User: The target is a ribosomal protein eL8/eL30/eS12/Gadd45 domain-containing protein from Bacillota.

Target sequence: MSLDDIRQAKKKTVGTNQTLKALRQPSGRVVCVYVAKDAEPRVTEPVVQLASKLGVPIEWVDTMRQLGKACGIEVGAASACILAE

Starting antibody Fv: VH: DVQLQESGPSLVKPSQTLSLTCSVTGDSVSNYAWSWIRKFPGNRLEYMGYVRFDGGAVYNPSLKSRISITRDTSKNQYYLDLNSVTTEDTATYYCANSGFDYWGQGTLVTVSA VL: DIVLTQSPATLSVTPGNSVSLSCRASQSVIRLLHWYQQKSHESPRLLIKFAKSRHSGIPSRFSGSGSGTDFTLSINSVETEDFGMYFCQQGFKLPRTFGGGTKLEIK

Computed backbone of the complex, before any changes:
């Protein structure tokens, strides 16, 4: 998965709280998680740990600014995800 | 608390298929991804692959098409099939959740003529 | 594959002394480096996750440090139950890989 994939995704979450909520859904609709390398580790480690437990792929993005821009927002994002259909 | 337990044969002949079962208690196999790891003589650990909550599997490329990891949600079990084994597949096989904070006790499988 | 090189292969220590175990990655794994203990005839036990975070129930004498390619597991005041094998594992790229291990033994 790439930044172009989340840019073009019709169903996605932006931000760590929404991404954690999506990962906790019993249906397991999350296709891929994106995590910014420069984000506060305490904020992103729960996302990485849960994605790992679920077997959801993690794409690492250099900066929060790049991830936020790819998601179509004017601020940085620590994490985001693509949802199936 | 989650508990995992491996079961299956301890001796398999070369060219046969090694088949193992992991029984999971304390949680549903539908809730997480579940992994197989093996430890060779000499303490080398190898991650083999996992099966996802939806039944899809991801494998270590070194095992290519020899490996299959599947699950049965009604029995709360998941399985390892490793085809065309050789003596180099002799190892202790572990099941574990994909976060690796819960492990089975391990089962030694010897591949020998 | 990302290769993890652990050193030393064997470390002899008198209980009460402190030790450091090294893990070096062939390429950056950022902070996705985890440490496990395995005693004889037991399953691996997760000690440290994300380079520095102790797993639930792990004594405070265990600590981790490092990022990128160079990582250290430190055991302050080694106790007799600490003897055994220690493995590092990276979760940054597939396939996940383990280091070759360090055997901690009584001097």
């Amino acid at each position: 998965m790439s930044l172009d994939d989340i840019r073009q995704a019709k169903k996605k979450t932006v931000g760590t709280n929404q991404t954690l909520k999506a990962l906790r859904q019993p249906s397991g609709r999350v296709v891929c998680v994106y995590v910014a390398k420069d984000a506060e580790p305490r904020v992103t480690e729960p996302v990485v740990q849960l994605a790992s437990k679920l077997g959801v792929p993690i794409e690492w993005v250099d900066t929060m600014r790049q991830l936020g821009k790819a998601c179509g927002i004017e601020v940085g994002a620590a994490s985001a995800c693509i949802l199936a259909e | 608390d989650v508990q995992l337990q491996e079961s299956g044969p301890s001796l398999v002949k070369p060219s046969q298929t090694l088949s193992l079962t992991c029984s999971v208690t304390g949680d549903s196999v539908s809730n997480y991804a579940w992994s197989w790891i093996r430890k060779f003589p000499g303490n080398r650990l190898e991650y083999m692959g996992y099966v996802r909550f939806d039944g899809g599997a991801v494998y270590n490329p070194s095992l290519k098409s020899r490996i299959s990891i599947t699950r049965d949600t009604s029995k709360n079990q998941y399985y390892l099939d490793l085809n065309s084994v050789t003596t180099e597949d002799t190892a202790t096989y572990y099941c574990a959740n994909s976060g690796f904070d819960y492990w089975g006790q391990g089962t030694l499988v010897t591949v020998s003529a | 594959d990302i290769v993890l090189t652990q050193s030393p292969a064997t470390l002899s220590v008198t209980p009460g002394n402190s030790v450091s175990l090294s893990c070096r990655a062939s390429q950056s794994v950022i902070r996705l480096l985890h440490w496990y203990q395995q005693k004889s005839h037991e399953s691996p036990r997760l000690l440290i996750k994300f380079a520095k975070s102790r797993h639930s129930g792990i004594p405070s004498r265990f600590s981790g440090s490092g990022s990128g390619t160079d990582f250290t597991l430190s055991i302050n005041s080694v106790e007799t139950e600490d003897f055994g094998m220690y493995f590092c594992q990276q979760g940054f790229k597939l396939p996940r890989t383990f280091g070759g291990g360090t055997k901690l033994e009584i001097k």

Advisor: Every structure here is a prediction, and every binding outcome is inferred from those models rather than measured.

User: Numbering each chain sequentially, what do HC Y50->F, HC D101->W and LC R31->N do together?

Advisor: Predicted binding is about unchanged, so the start remains the working design. HC 50 still touches target G55. HC W101 gives up a salt bridge to target K53 for packing against Q49 and K53, while LC N31 exchanges contact with target P41 for a hydrogen bond to E45. Gains and losses may cancel.

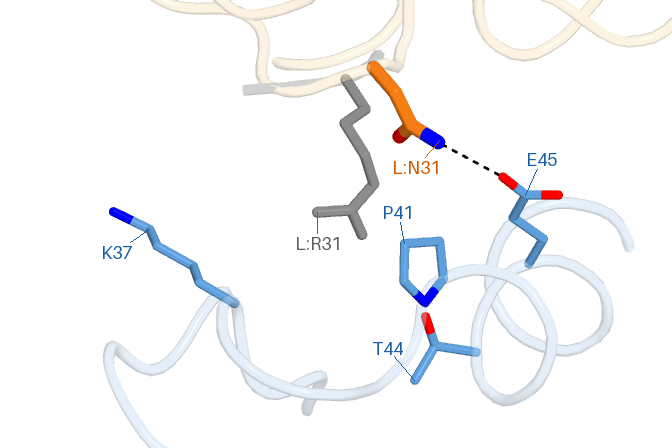
LC R31->N near target P41 and E45, with the old side chain gray, the new one orange and target residues blue. Dashes in these pictures mark polar contacts in a single prediction; a bond that most other predictions lack is treated as absent in the text.

User: What about HC G99->T, in CDR-H3?

Advisor: The modelled interface improves, and this becomes the working design. Glycine only grazes target K53, whereas threonine rests against Q49, S52 and K53, probably filling empty space along that helix. HC F53 also gains a backbone hydrogen bond with target L54, though HC D101 loses its salt bridge.

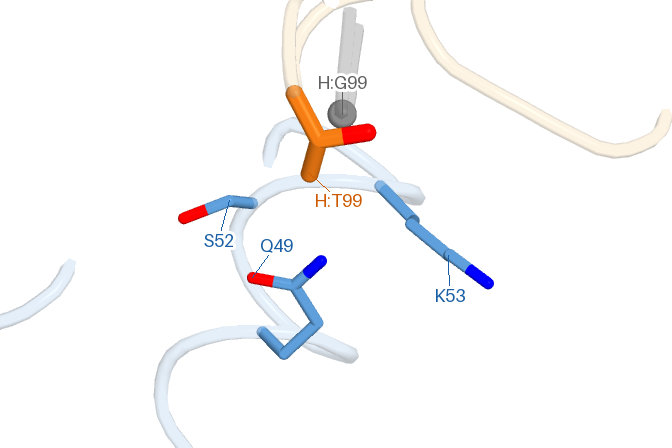
HC G99->T beside target Q49, S52 and K53.

User: Next, HC A33->G, HC V58->I and LC I30->L?

Advisor: That ranks far lower, with no reliable binding arrangement. In the working design, HC A33 in CDR-H1 shares a backbone hydrogen bond with target K53 and touches L54, LC I30 meets target K37 and W60, and HC V58 has no consistent partner. This round cannot separate the swaps.

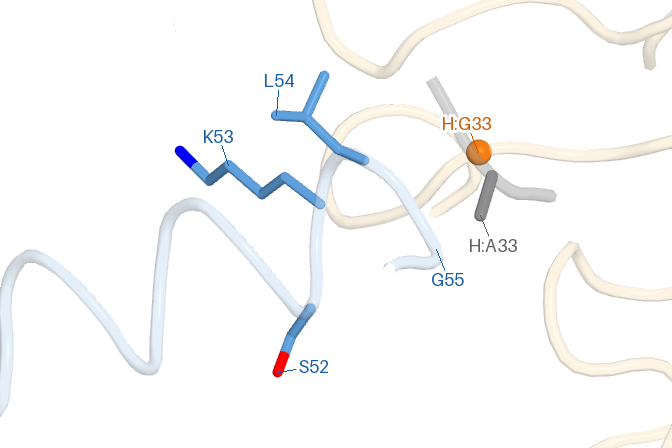
HC A33->G near target K53 and L54.

User: And HC Y32->L with LC F92->D and LC R96->E?

Advisor: Predicted binding is greatly reduced, and the model cannot place the antibody with confidence. The swaps remove aromatic rings that lie against target K53 (HC Y32) and against K37 and W60 (LC F92). They also make CDR-L3 more acidic, including where LC R96 brushes target S52. Either effect could contribute.

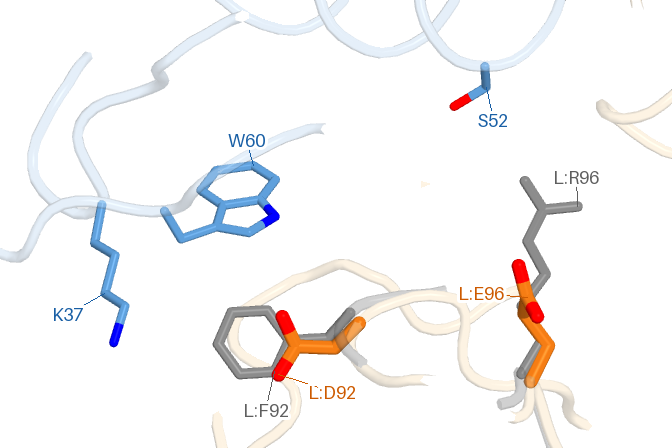
LC F92->D and LC R96->E with target K37, S52 and W60.

User: How do HC A33->M, HC Y50->T and LC R31->M fare?

Advisor: The modelled interface deteriorates sharply, leaving the docking uncertain. Methionine may crowd target L54, threonine is probably too short to keep HC Y50's hydrogen bond to the target G55 backbone, and LC 31 loses its charge beside target P41.

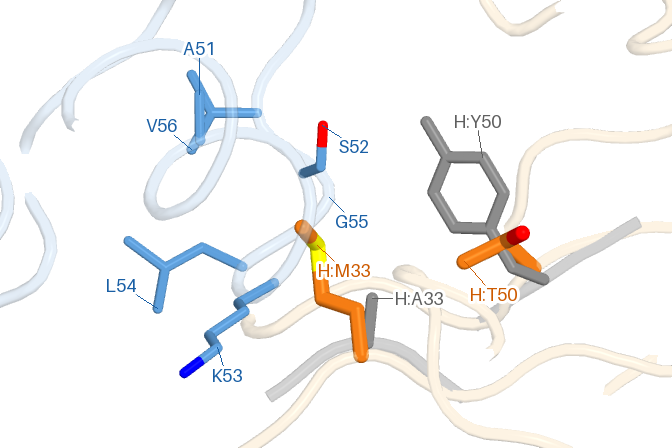
HC A33->M and HC Y50->T laid onto the earlier pose, near target K53, L54 and G55.

User: What does HC A33->G do alone?

Advisor: It ranks far lower, again without a dependable pose. In this design, the swap is enough by itself to account for round three. Glycine removes the methyl group beside target L54 and makes the backbone more flexible, which may matter while the surrounding contacts are few.

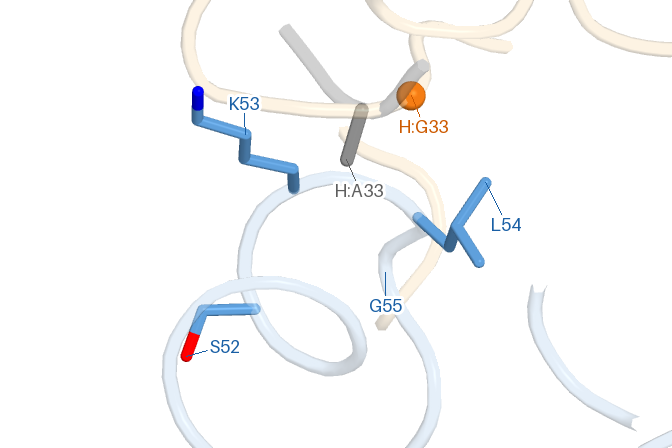
HC A33->G beside target S52, K53, L54 and G55.

User: And LC R31->H, in CDR-L1?

Advisor: The modelled interaction gets weaker. Arginine lies against target P41, but the histidine variant docks differently, touching and hydrogen bonding to target D5. That new bond belongs to another arrangement, so it does not add to the existing interface.

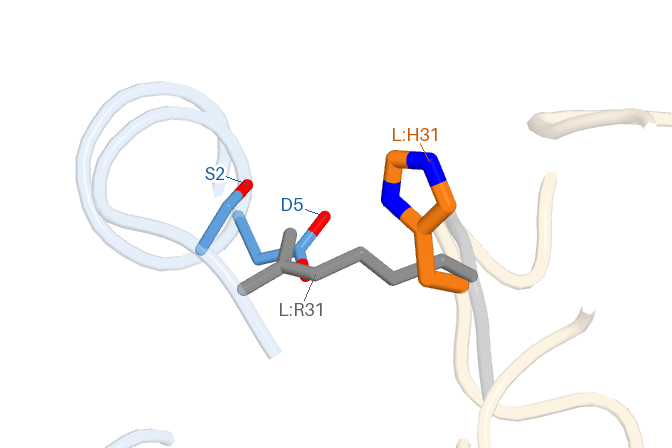
LC R31->H near target S2 and D5, with the old binder laid onto the new pose.

User: What happens with HC Y32->V, HC S98->T and LC I30->F?

Advisor: Predicted binding drops a long way. HC V32 still touches target K53, and HC T98 hydrogen bonds to the backbone of target S52, which serine only skims. However, LC F30 keeps target K37 while losing W60. That loss is a plausible cause, though no swap is isolated.

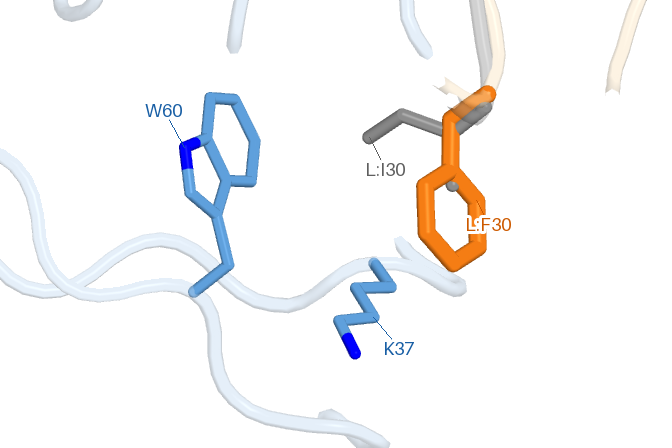
LC I30->F with target K37 and W60.

User: How about HC A33->L by itself?

Advisor: The modelled interaction becomes much weaker, with no convincing placement. Alanine sits close enough for its backbone to bond with target K53, so there is probably little room for leucine against L54.

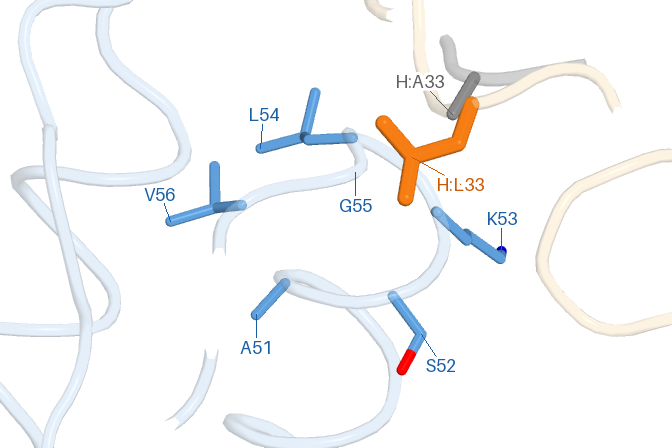
HC A33->L laid onto the earlier pose, near target K53, L54 and G55.

User: Suppose HC A33->G comes with LC R31->Y and LC F50->Y?

Advisor: The ranking is about level, so the working design stays. HC G33 keeps the backbone bond to target K53 but loses L54. LC Y31 spreads across target P41, E45 and W60 and hydrogen bonds to T44. LC Y50 adds target Q49 to E45 and V48, while HC T99 loses Q49 and HC F53 reaches target V56. The broader contact may compensate for glycine.

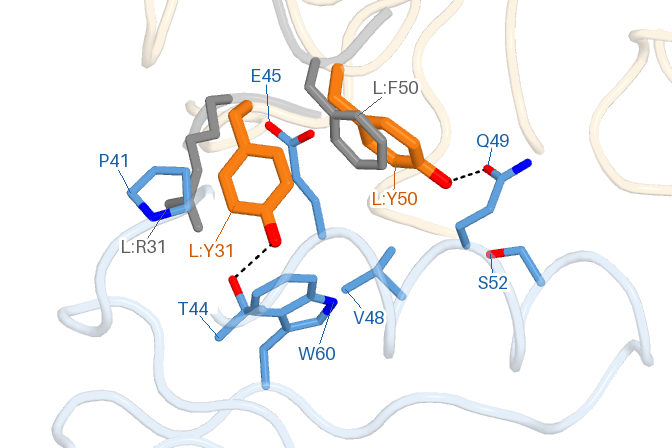
LC R31->Y and LC F50->Y against target P41, T44, E45, V48, Q49 and W60.

User: What about HC T99->F, LC F50->D and LC F92->V?

Advisor: This ranks far lower and yields no trustworthy complex. Phenylalanine may be too bulky for HC T99's spot on the target helix. Aspartate replaces a ring touching target E45 and V48, bringing like charges together, and valine offers target W60 less surface. Any of these could be responsible.

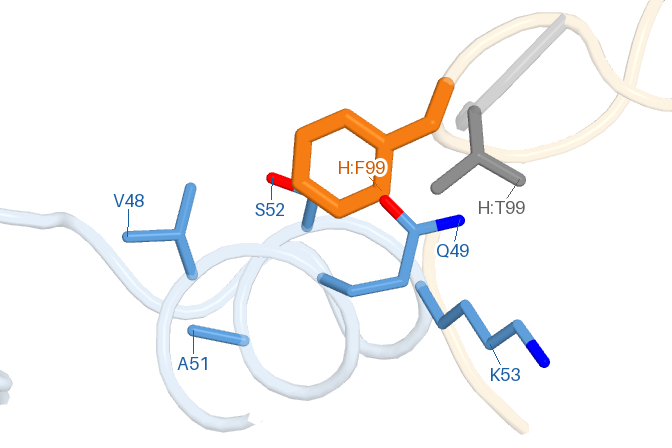
HC T99->F laid onto the earlier pose, near target Q49, S52 and K53.

User: And HC F53->Y, LC L32->E and LC S53->T?

Advisor: Predicted binding is improved, and all three swaps enter the working design. The contacts do not explain why. HC 53 in CDR-H2 keeps its packing and backbone bond with target L54, LC 32 still touches target W60, and LC 53 remains at the fringe of target E45.

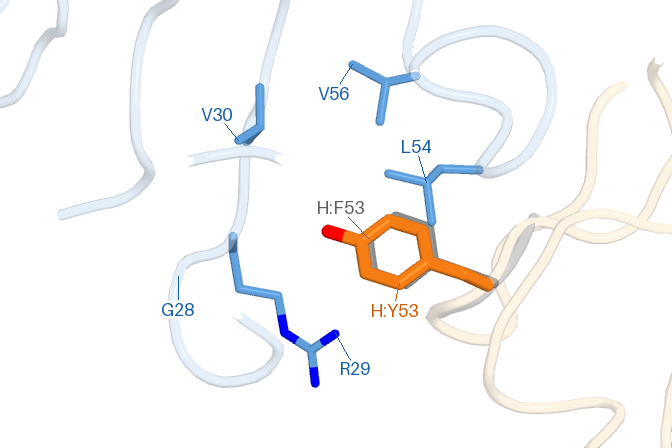
HC F53->Y near target G28, V30, L54 and V56.

User: From there, HC Y32->Q, HC V58->I and LC I30->L?

Advisor: The modelled interaction gets stronger, making this the working design. HC Q32 holds on to target K53, LC L30 keeps target K37 and W60, and the longer HC I58 reaches target P57. HC R52 now hydrogen bonds to the backbone of target V30 and V31, and HC Y53 to that of V30. These gains appear to outweigh LC F50 leaving target E45 and LC F92 leaving K37, though the credit belongs to the set.

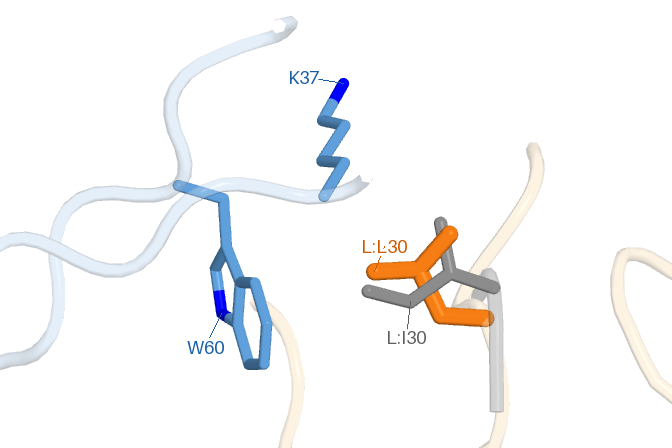
LC I30->L beside target K37 and W60.

User: What does LC F92->W do?

Advisor: It ranks lower. Tryptophan touches target K37 as well as W60, but the backbone hydrogen bond that LC F92 makes to W60 disappears. The larger ring may shift CDR-L3 out of bonding position.

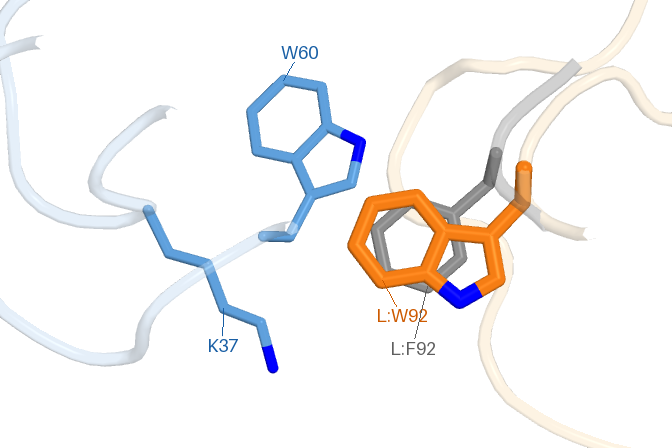
LC F92->W with target K37 and W60.

User: How do HC A33->T, HC S98->G and LC F50->W turn out?

Advisor: The modelled interface deteriorates badly, and no pose is well supported. Branched threonine may crowd target L54, glycine could loosen CDR-H3 near target S52, and tryptophan may not fit where LC F50 meets target V48 and Q49.

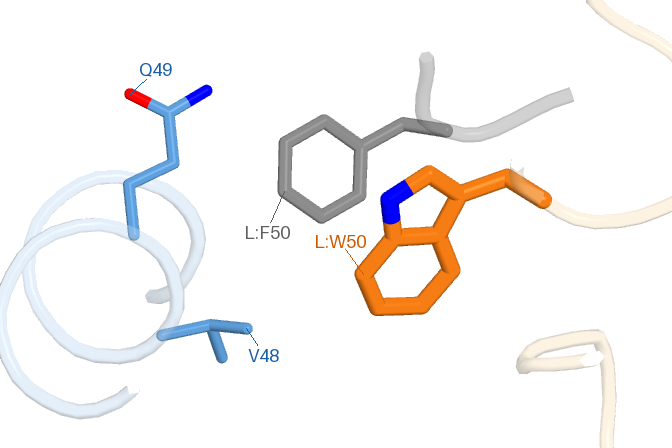
LC F50->W near target V48 and Q49.

User: And HC D54->N, HC S98->K and LC F50->R?

Advisor: Predicted binding is heavily reduced, with the antibody's position unresolved. HC D54 loses its negative charge next to target R29, a long lysine arrives near target S52, and arginine replaces the ring on target V48. Each swap makes the antibody more positive, which may suit a site containing target R29 and K53 poorly.

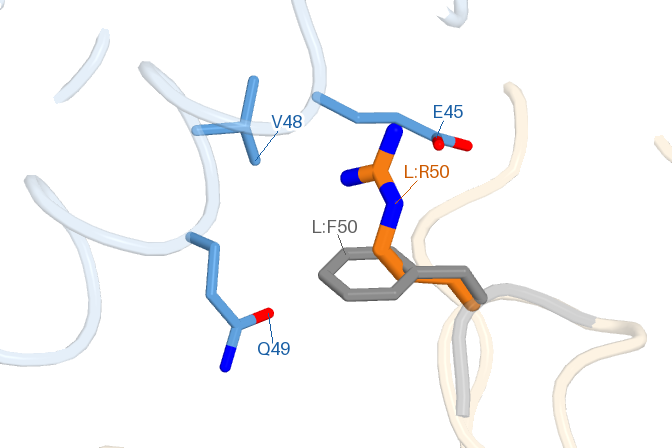
LC F50->R laid onto the earlier pose, near target E45, V48 and Q49.

User: What does HC A33->G alone do in this working design?

Advisor: Predicted binding is essentially unchanged, so alanine stays. Glycine loses target L54 but keeps the backbone bond to K53. The same swap is very costly in round six, which suggests that the contacts gained since then steady the pose without the methyl group.

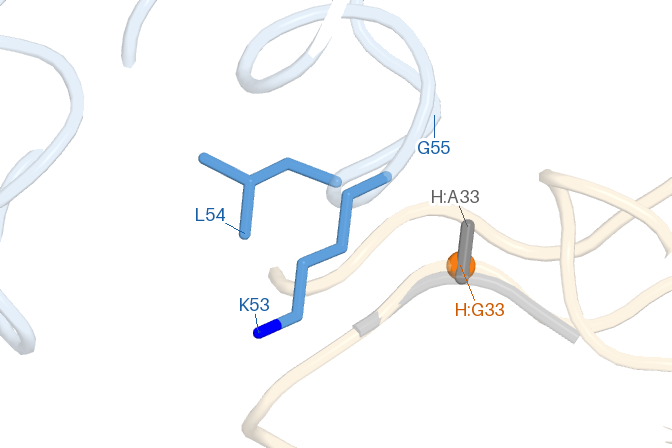
HC A33->G with target K53, L54 and G55.

User: Which design is best overall?

Advisor: The one from round thirteen, which ranks far above the start and has a confidently predicted interface. It carries HC Y32->Q, HC F53->Y, HC V58->I, HC G99->T, LC I30->L, LC L32->E and LC S53->T.

Final sequences: VH: DVQLQESGPSLVKPSQTLSLTCSVTGDSVSNQAWSWIRKFPGNRLEYMGYVRYDGGAIYNPSLKSRISITRDTSKNQYYLDLNSVTTEDTATYYCANSTFDYWGQGTLVTVSA VL: DIVLTQSPATLSVTPGNSVSLSCRASQSVLRELHWYQQKSHESPRLLIKFAKTRHSGIPSRFSGSGSGTDFTLSINSVETEDFGMYFCQQGFKLPRTFGGGTKLEIK

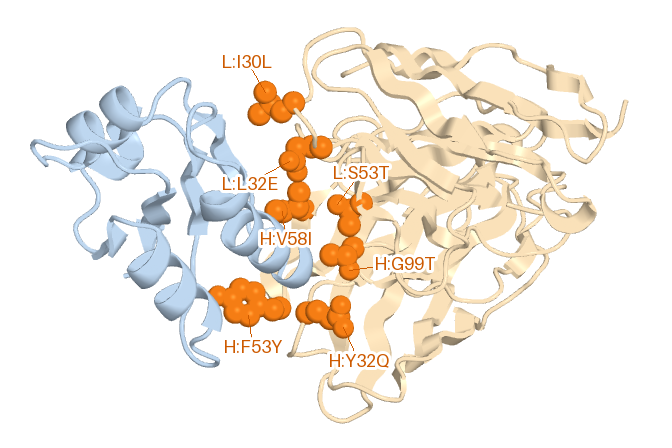
The whole final complex, with the target pale blue, the binder pale orange and side chains that differ from the start as orange spheres.

User: So what does this target want from a binder?

Advisor: The predictions favor small residues against the target helix around S52 to L54: alanine at HC 33, whose backbone bonds to target K53, and threonine at HC 99. Glutamine at HC 32 also covers target K53.

In CDR-H2, they favor hydrogen bond donors that reach the target's backbone: HC Y50 to G55, HC R52 to V30 and V31, and HC Y53 to G28 and V30. Beside them, acidic HC D54 meets target R29 and hydrophobic HC I58 meets P57.

On the light chain, they favor surrounding target W60 with LC L30, LC E32 and LC F92, keeping the last one's backbone bond. LC F50 supplies a ring for target V48 and Q49, and LC R31 forms a salt bridge with target E45.

The clearest swaps to avoid are leucine at HC 33, histidine at LC 31 and tryptophan at LC 92. Other larger residues at HC 33 and charges at LC 50 also fare poorly, though only in combinations. Glycine at HC 33 is risky, and seems tolerated only when the rest of the modelled interface supports it.